Fitting a small helical binder to an RCK C-terminal domain-containing protein

How can a binder cover greasy side chains without burying the charges beside them unpartnered? This site on an RCK C-terminal domain-containing protein poses that problem, because its helices mix methionine, isoleucine and leucine with acids, arginines and small polar groups. Every structure and every effect on binding described here comes from computer prediction, and none is measured.

The target: MRNLAQILREMRSINEIMSITASTSVLLGDKNLAKVVVELHEKLKHVRDEAYRLLFGLRGIKKDVLITITDIVENISDMADSAEDMANLVIRGKELHPTLRSVLDEEERRAFLVQIKHGPLVGRSLMELNLETKAGVRVLAIKRGERWMISPAGKEKLRENDLLLCVGKEKGKDLLKKAIAGTVKI

The starting binder, 68 residues long: MESFFAQFKKERLKKFKKQFDRRFGDGNKDSPVAKKLKELLEQLDKTDNISEFFKIVEEFISVFMSLI

In silico complex, binder last:
Amino acid sequence: MRNLAQILREMRSINEIMSITASTSVLLGDKNLAKVVVELHEKLKHVRDEAYRLLFGLRGIKKDVLITITDIVENISDMADSAEDMANLVIRGKELHPTLRSVLDEEERRAFLVQIKHGPLVGRSLMELNLETKAGVRVLAIKRGERWMISPAGKEKLRENDLLLCVGKEKGKDLLKKAIAGTVKI
Amino acid sequence: MESFFAQFKKERLKKFKKQFDRRFGDGNKDSPVAKKLKELLEQLDKTDNISEFFKIVEEFISVFMSLI
């Protein structure tokens, strides 16, 4: 059983990841990123429900504190709703190029997806790989099977078919893809 | 997307101001937390970039969480 602080931290993390991913999906017209936003929103809704169930079971809590916690949960939920609205615009857009798309700066850090293939990264932990230092890439979440693991721990070992949601520059994304394929050692 | 952002910004600012006023009312709006929240509200009002807006919103939520 998690305490309320842990639940709220996870809600914030999911919301931050959704915001970055939604913004990138609109910028690039990337439907795959947009679909991830929708999936993460479903996870946030489950975590939010956990927050409310725990909140309504609390005893001896001042009403001002309960109201403040409720405001926080609502703020996070509203932001997540907006991120999904952005993502749905991308998903439902025709194959027409969005007029809001701007010229891309390859030095900008953006969200991207990579899938772990059979290869040298399978079985290695995020801590051993140290992708932030070696590639300037941060792993925000891992989809394993049908479940999203938010802000995975450094001890988490990569498995074949893991889908990594990352943030980084184009050079870091390219390096990671080569490492997954085994054409570059990291 | 500009129309979506303008509407979203307006609604978000209105809600955050309402929450701020409810939490602090006529009370201590000069506390460090209240001053930081006011500063963030001004930044949100001025921001035209949706990615920066999301970042400032996250900071607002983080500071607001310090009240619990």
């Amino acid at each position: 059983m998690r305490n309320l602080a842990q639940i709220l931290r996870e809600m914030r993390s999911i919301n931050e990841i959704m915001s970055i991913t939604a913004s990138t999906s609109v910028l690039l017209g990337d439907k795959n990123l947009a679909k991830v936003v929708v999936e993460l929103h479903e996870k946030l809704k489950h975590v939010r429900d956990e927050a409310y169930r725990l909140l309504f079971g609390l005893r001896g809590i001042k009403k001002d504190v309960l109201i403040t916690i409720t405001d926080i949960v609502e703020n996070i939920s509203d932001m997540a709703d907006s991120a999904e609205d952005m993502a749905n615009l991308v998903i439902r857009g025709k194959e027409l190029h969005p007029t809001l798309r701007s010229v891309l700066d390859e030095e900008e850090r953006r969200a991207f997806l990579v899938q772990i293939k059979h290869g040298p990264l399978v079985g290695r932990s995020l801590m051993e790989l140290n992708l932030e230092t070696k590639a300037g890439v941060r792993v925000l979440a891992i989809k394993r099977g049908e479940r999203w693991m938010i802000s995975p721990a450094g001890k988490e070992k990569l498995r074949e078919n893991d889908l990594l949601l990352c943030v980084g520059k184009e050079k870091g994304k390219d390096l990671l893809k080569k490492a997954i394929a085994g054409t570059v050692k990291i | 997307m500009e129309s979506f952002f303008a509407q979203f910004k307006k609604e978000r600012l209105k809600k955050f101001k309402k929450q701020f006023d409810r939490r602090f009312g006529d009370g201590n709006k000069d506390s460090p937390v209240a001053k930081k929240l006011k500063e963030l509200l001004e930044q949100l009002d001025k921001t035209d970039n949706i990615s920066e807006f999301f970042k400032i919103v996250e900071e607002f939520i983080s500071v607001f969480m310090s009240l619990i």

The binder meets the target mainly through its first and third helices. Each candidate is compared with the baseline, the best design so far. Mutated positions always belong to the binder.

Q: Is F to L at position 54 a predicted gain, loss or wash?

A: A large loss. F54, in the third helix, lies against the target's S19, M79 and M86. With leucine, the binder has no reliably modelled placement. The smaller side chain may leave too much space unfilled in this version of the interface. The baseline stays.

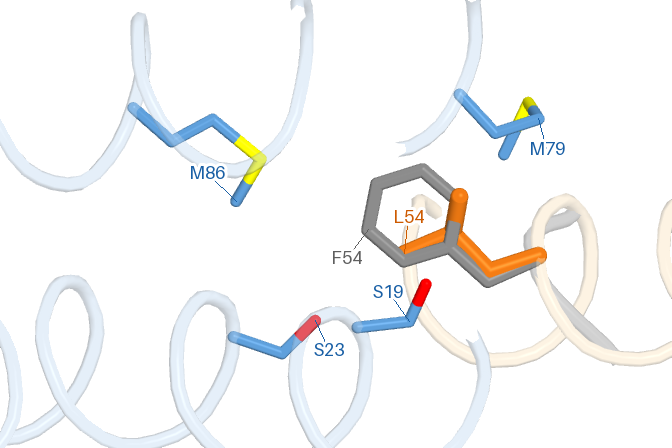
F to L at position 54, overlaid on the baseline near target S19, S23, M79 and M86, with the old side chain gray, the new one orange and target residues blue. The close-ups each come from a single predicted structure, whose polar contacts are dashed; the discussion ignores those that don't recur across predictions.

Q: Would R to Q at position 22 plus E to N at position 58 tighten or loosen the predicted grip?

A: Neither, likely. Position 22, in the first helix, gives up its salt bridge to target D71 and its contact with target I67. Position 58, in the third, trades a salt bridge with target R12 for a hydrogen bond to target N15, and no longer holds a negative charge beside target E16. These effects may cancel, and neither mutation is kept.

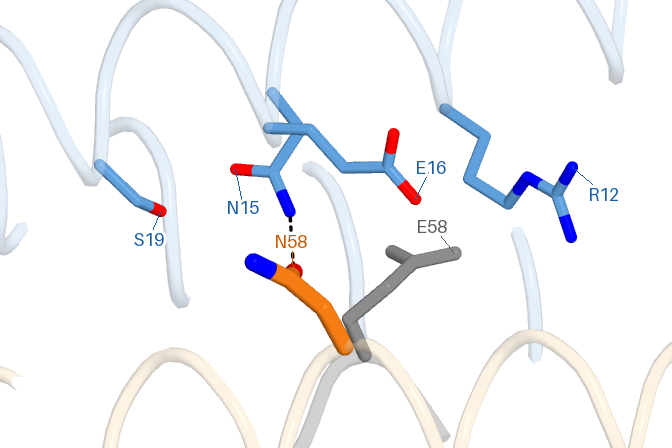
E to N at position 58, with target R12, N15, E16 and S19.

Q: Does F to Q at position 54 with V to W at position 57 strengthen or weaken the modelled complex?

A: Weakens it. Both original residues touch target M79, and the candidate's placement is too uncertain to assign new contacts. A polar amide may suit methionine poorly, or tryptophan may crowd it, but the pair cannot tell us which. Both are dropped.

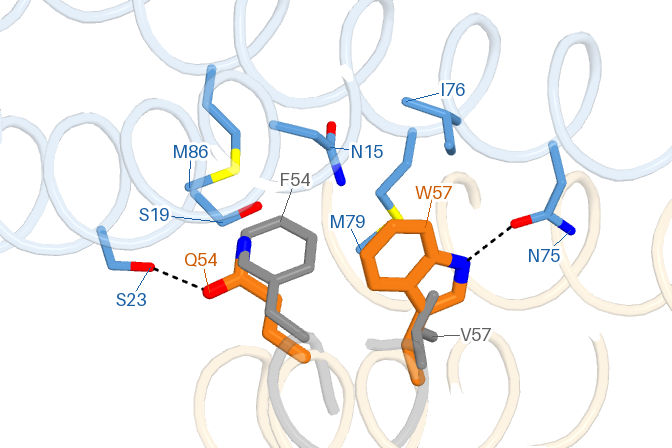
F to Q at position 54 and V to W at position 57, with target residues including S19, I76, M79 and M86.

Q: With M to R at position 1 and L to F at position 67, is predicted binding stronger or weaker?

A: Much weaker. Binder M1 rests on the target's V26 and L89, while binder L67 only grazes target T68. No dependable pose emerges. Putting a charge on that oily patch is a plausible cause, though the new ring could also contribute. The baseline stands.

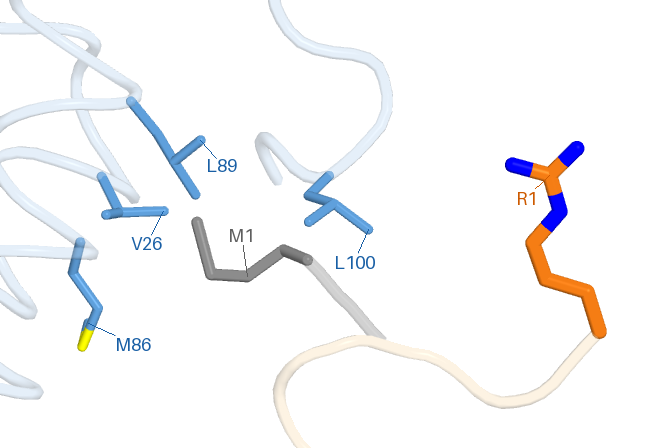
M to R at position 1, overlaid on the baseline near target V26, M86, L89 and L100.

Q: For F to L at position 4, is the forecast a gain, a loss or a wash?

A: A gain. F4, in the first helix, touches target S82, D85 and M86, whereas L4 reaches target L89. Binder F8 also moves from target M79 to M86. A branched aliphatic group may nestle into this patch better than a flat ring. This becomes the baseline.

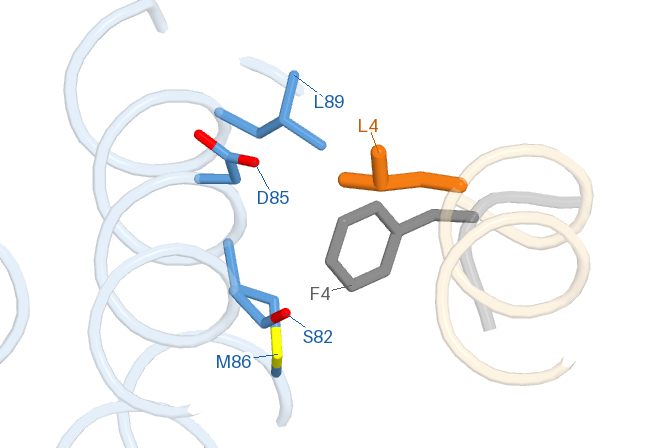
F to L at position 4, with target S82, D85, M86 and L89.

Q: Would I to L at position 50 be expected to tighten or loosen the hold?

A: Tighten it. This third-helix residue keeps target M86 and adds target V26. Binder M1 now touches that methionine too, while F54 leaves it. Leucine branches farther from the backbone than isoleucine, which probably extends its reach. L50 is carried forward.

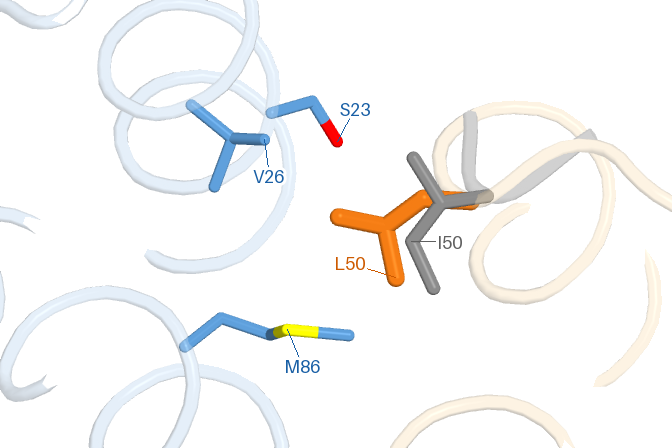
I to L at position 50, with target S23, V26 and M86.

Q: On this baseline, does F to L at position 54 strengthen or weaken the predicted complex?

A: Weakens it greatly. The binder shifts, and position 54 leaves target S19, M79, S82 and A83 for S23, V26 and L27. Binder M1 loses its hold on target V26, M86 and L89. The ring seems to keep this design in register, and it stays.

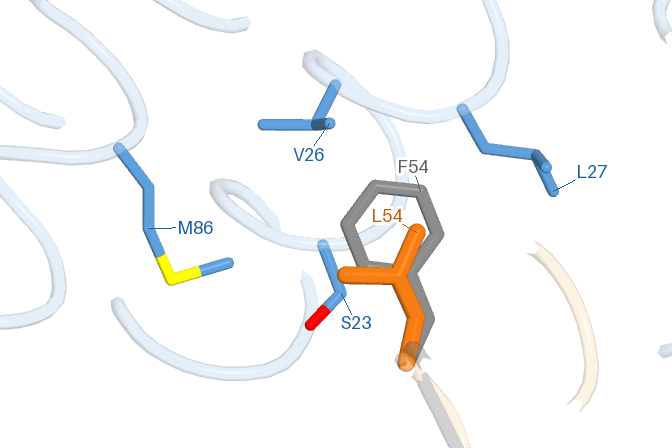
F to L at position 54, with the old binder overlaid on the new pose near target S23, V26, L27 and M86.

Q: Which word fits predicted binding after M to F at position 1 and L to F at position 4, stronger or weaker?

A: Weaker. Position 1 exchanges target M86 for V90, position 4 exchanges target L89 for M86, and binder L50 loses target V26. The result agrees with the earlier preference for L4, but leaves the separate effect of F1 unknown. Neither is kept.

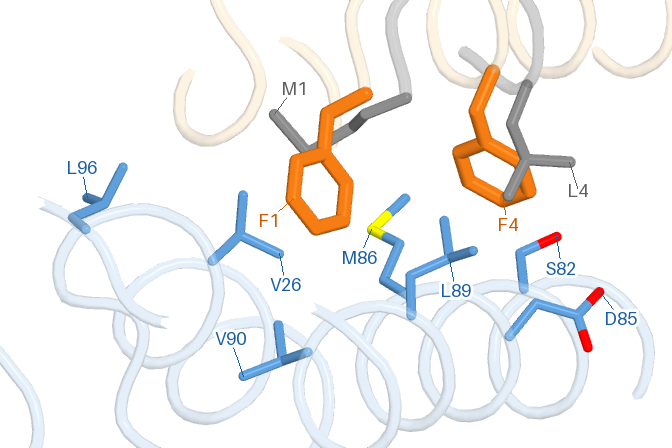
M to F at position 1 and L to F at position 4, with target residues including V26, D85, M86, L89 and V90.

Q: Do E to N at position 58 and M to F at position 65 compute as a gain, loss or wash?

A: A gain. N58 gives up the salt bridge to target R12 but hydrogen-bonds to target N15 and S19. F65, late in the third helix, retains methionine's contacts with target L8, R12 and I72 and adds I76. A neutral amide and a broader hydrophobic face both look suitable, though neither is tested alone. Both enter the baseline.

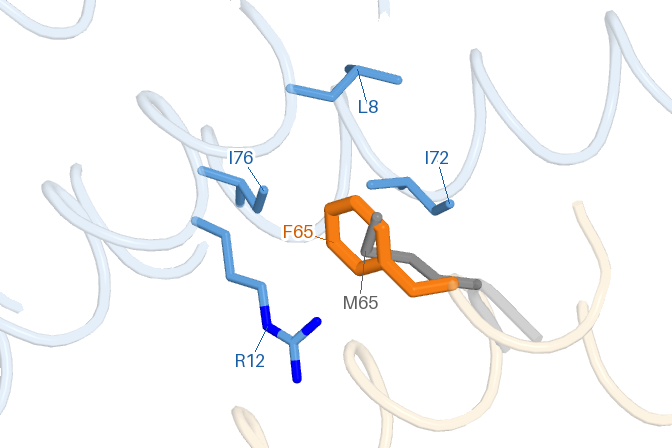
M to F at position 65, with target L8, R12, I72 and I76.

Q: Would L to F at position 4 with R to M at position 12 tighten or loosen the modelled grip?

A: Loosen it sharply. The binder adopts another pose. Position 4 loses target D85, M86 and L89 and finds no stable partner. Binder R12 has a salt bridge to target D78, whereas M12 merely brushes target S82. Losing that charge pair may help dislodge the first helix, but the ring could share the blame. Both are discarded.

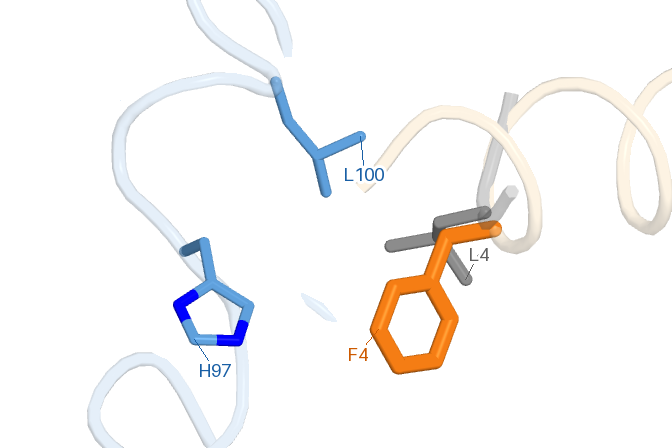
L to F at position 4, with the old binder overlaid on the new pose near target H97 and L100.

Q: Does F to K at position 54 plus S to W at position 62 strengthen or weaken the complex, as computed?

A: Weakens it greatly. K54 hydrogen-bonds to target S19 and S23 but abandons M79 and A83. W62 leans on target R12, replacing serine's hydrogen bond. Binder L4 and F8 also lose target M86. The new contacts apparently fail to repay the lost ones, and the baseline holds.

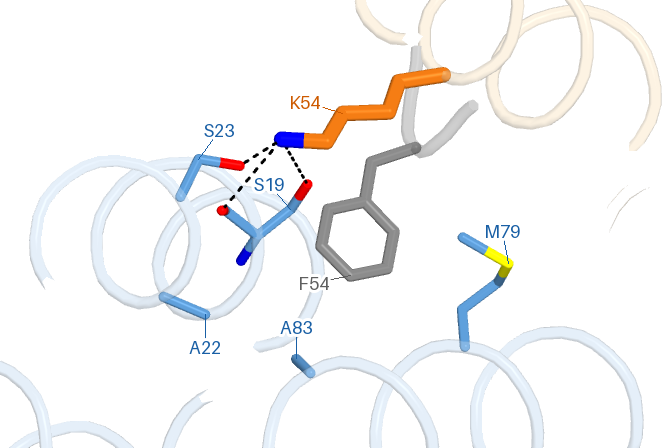
F to K at position 54, with target S19, A22, S23, M79 and A83.

Q: Is binding predicted to be stronger or weaker with F to L at position 54 and F to Q at position 64?

A: Stronger. This time L54 remains against target S19 and M79, losing A83. Q64, in the third helix, leaves target T68 and D71, keeps I72 and hydrogen-bonds to N75. Since L54 alone fares badly in earlier designs, it probably depends on its company, whether Q64 or the recently acquired N58 and F65. Both mutations are adopted.

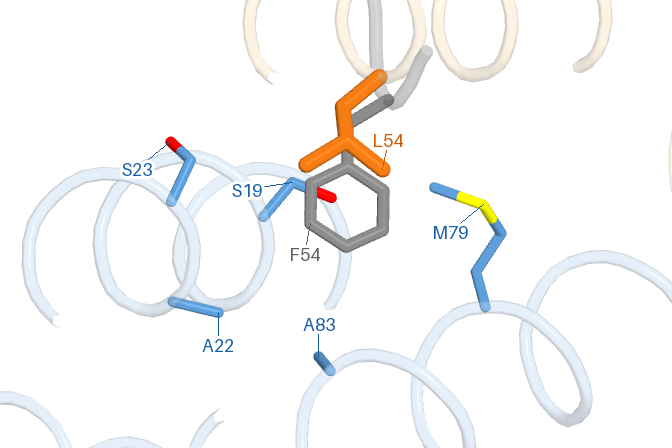
F to L at position 54, with target S19, A22, S23, M79 and A83.

Q: Gain, loss or wash: what is predicted for Q to R at position 19?

A: A wash. This first-helix residue keeps its contacts with target D71 and N75 and adds salt bridges to E74 and D78. Meanwhile binder R12 loses its own bridge to target D78, so the arginines may be competing for one acid. Q19 stays.

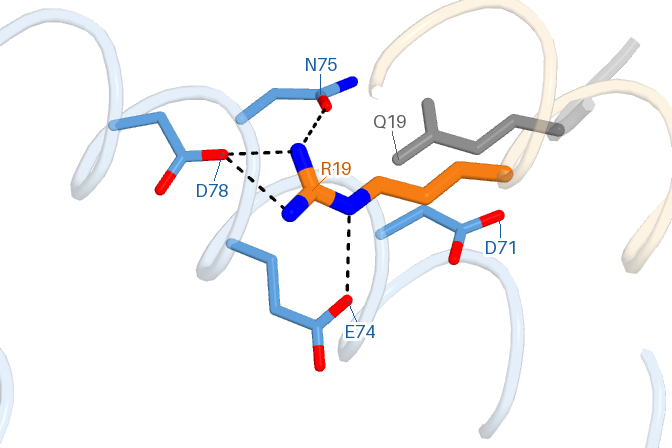
Q to R at position 19, with target D71, E74, N75 and D78.

Q: Would V to I at position 33 with V to A at position 57 tighten or loosen the expected hold?

A: Tighten it. Position 33, in the second helix, has no lasting target contact either way, and A57 touches target M79 as valine does. Elsewhere, binder F8 regains target M86 and binder R12 hydrogen-bonds to target N75. The mutated residues' own contacts do not explain the gain, though a subtle settling of the helices might. Both join the baseline.

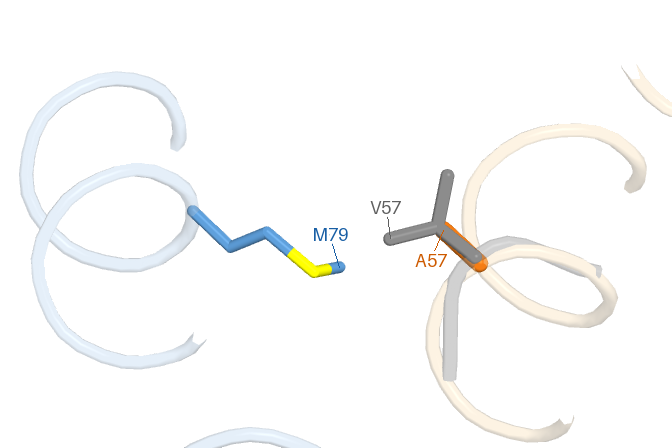
V to A at position 57, with target M79.

Q: Does I to K at position 61 strengthen or weaken the modelled complex?

A: Weakens it severely. I61 sits in the third helix against target N75 and I76, and with lysine no trustworthy placement is found. Burying a charge at this hydrophobic contact is probably too costly. I61 remains.

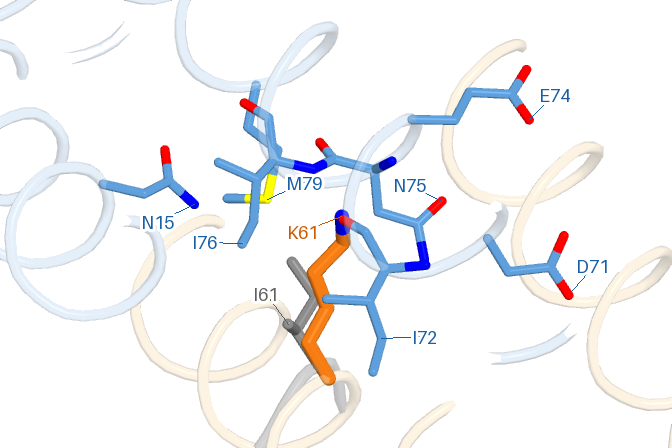
I to K at position 61, overlaid on the baseline near target residues including I72, N75, I76 and M79.

Q: Stronger or weaker: how is the binder predicted to bind with K to N at position 15?

A: Neither; about equal. K15, in the first helix, forms salt bridges with target E74 and D78, while asparagine only skims D78. Water may compete for these charges enough that the bridges add little. The baseline keeps K15.

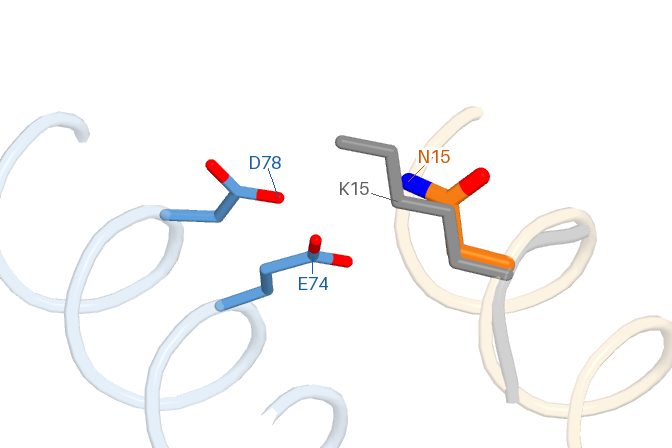
K to N at position 15, with target E74 and D78.

The best design overall is the candidate that introduces I33 and A57, and it also carries L4, L50, L54, N58, Q64 and F65. Its interface is modelled with confidence, and it is predicted to bind far better than the start.

Its sequence: MESLFAQFKKERLKKFKKQFDRRFGDGNKDSPIAKKLKELLEQLDKTDNLSEFLKIANEFISVQFSLI

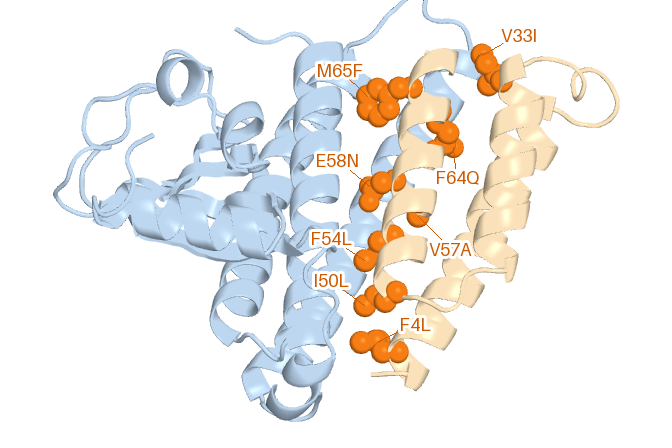
The final complex, with the target pale blue, the binder pale orange and side chains that differ from the start as orange spheres.

What does this target want from a binder? The predictions favor a hydrophobic strip with well-matched polar partners alongside. Binder M1, L4 and L50 cover the patch formed by target V26, M86 and L89, with leucine preferred at both 4 and 50. Binder F8 and a small A57 meet target M79, while I61, F65 and I68 cover the stretch around target I72 and I76. Position 54 appears to need a hydrophobic residue, with leucine succeeding only alongside other changes.

Among polar contacts, the favored design has neutral amides at 58 and 64, facing target N15, S19 and N75, and keeps binder R12 paired with target D78. Adding salt bridges at 19 or removing them at 15 makes little predicted difference. The models argue against lysine at 61 and a ring at 4 and, less certainly because those mutations come in pairs, against a charge at 1, a polar group at 54 or tryptophan at 57.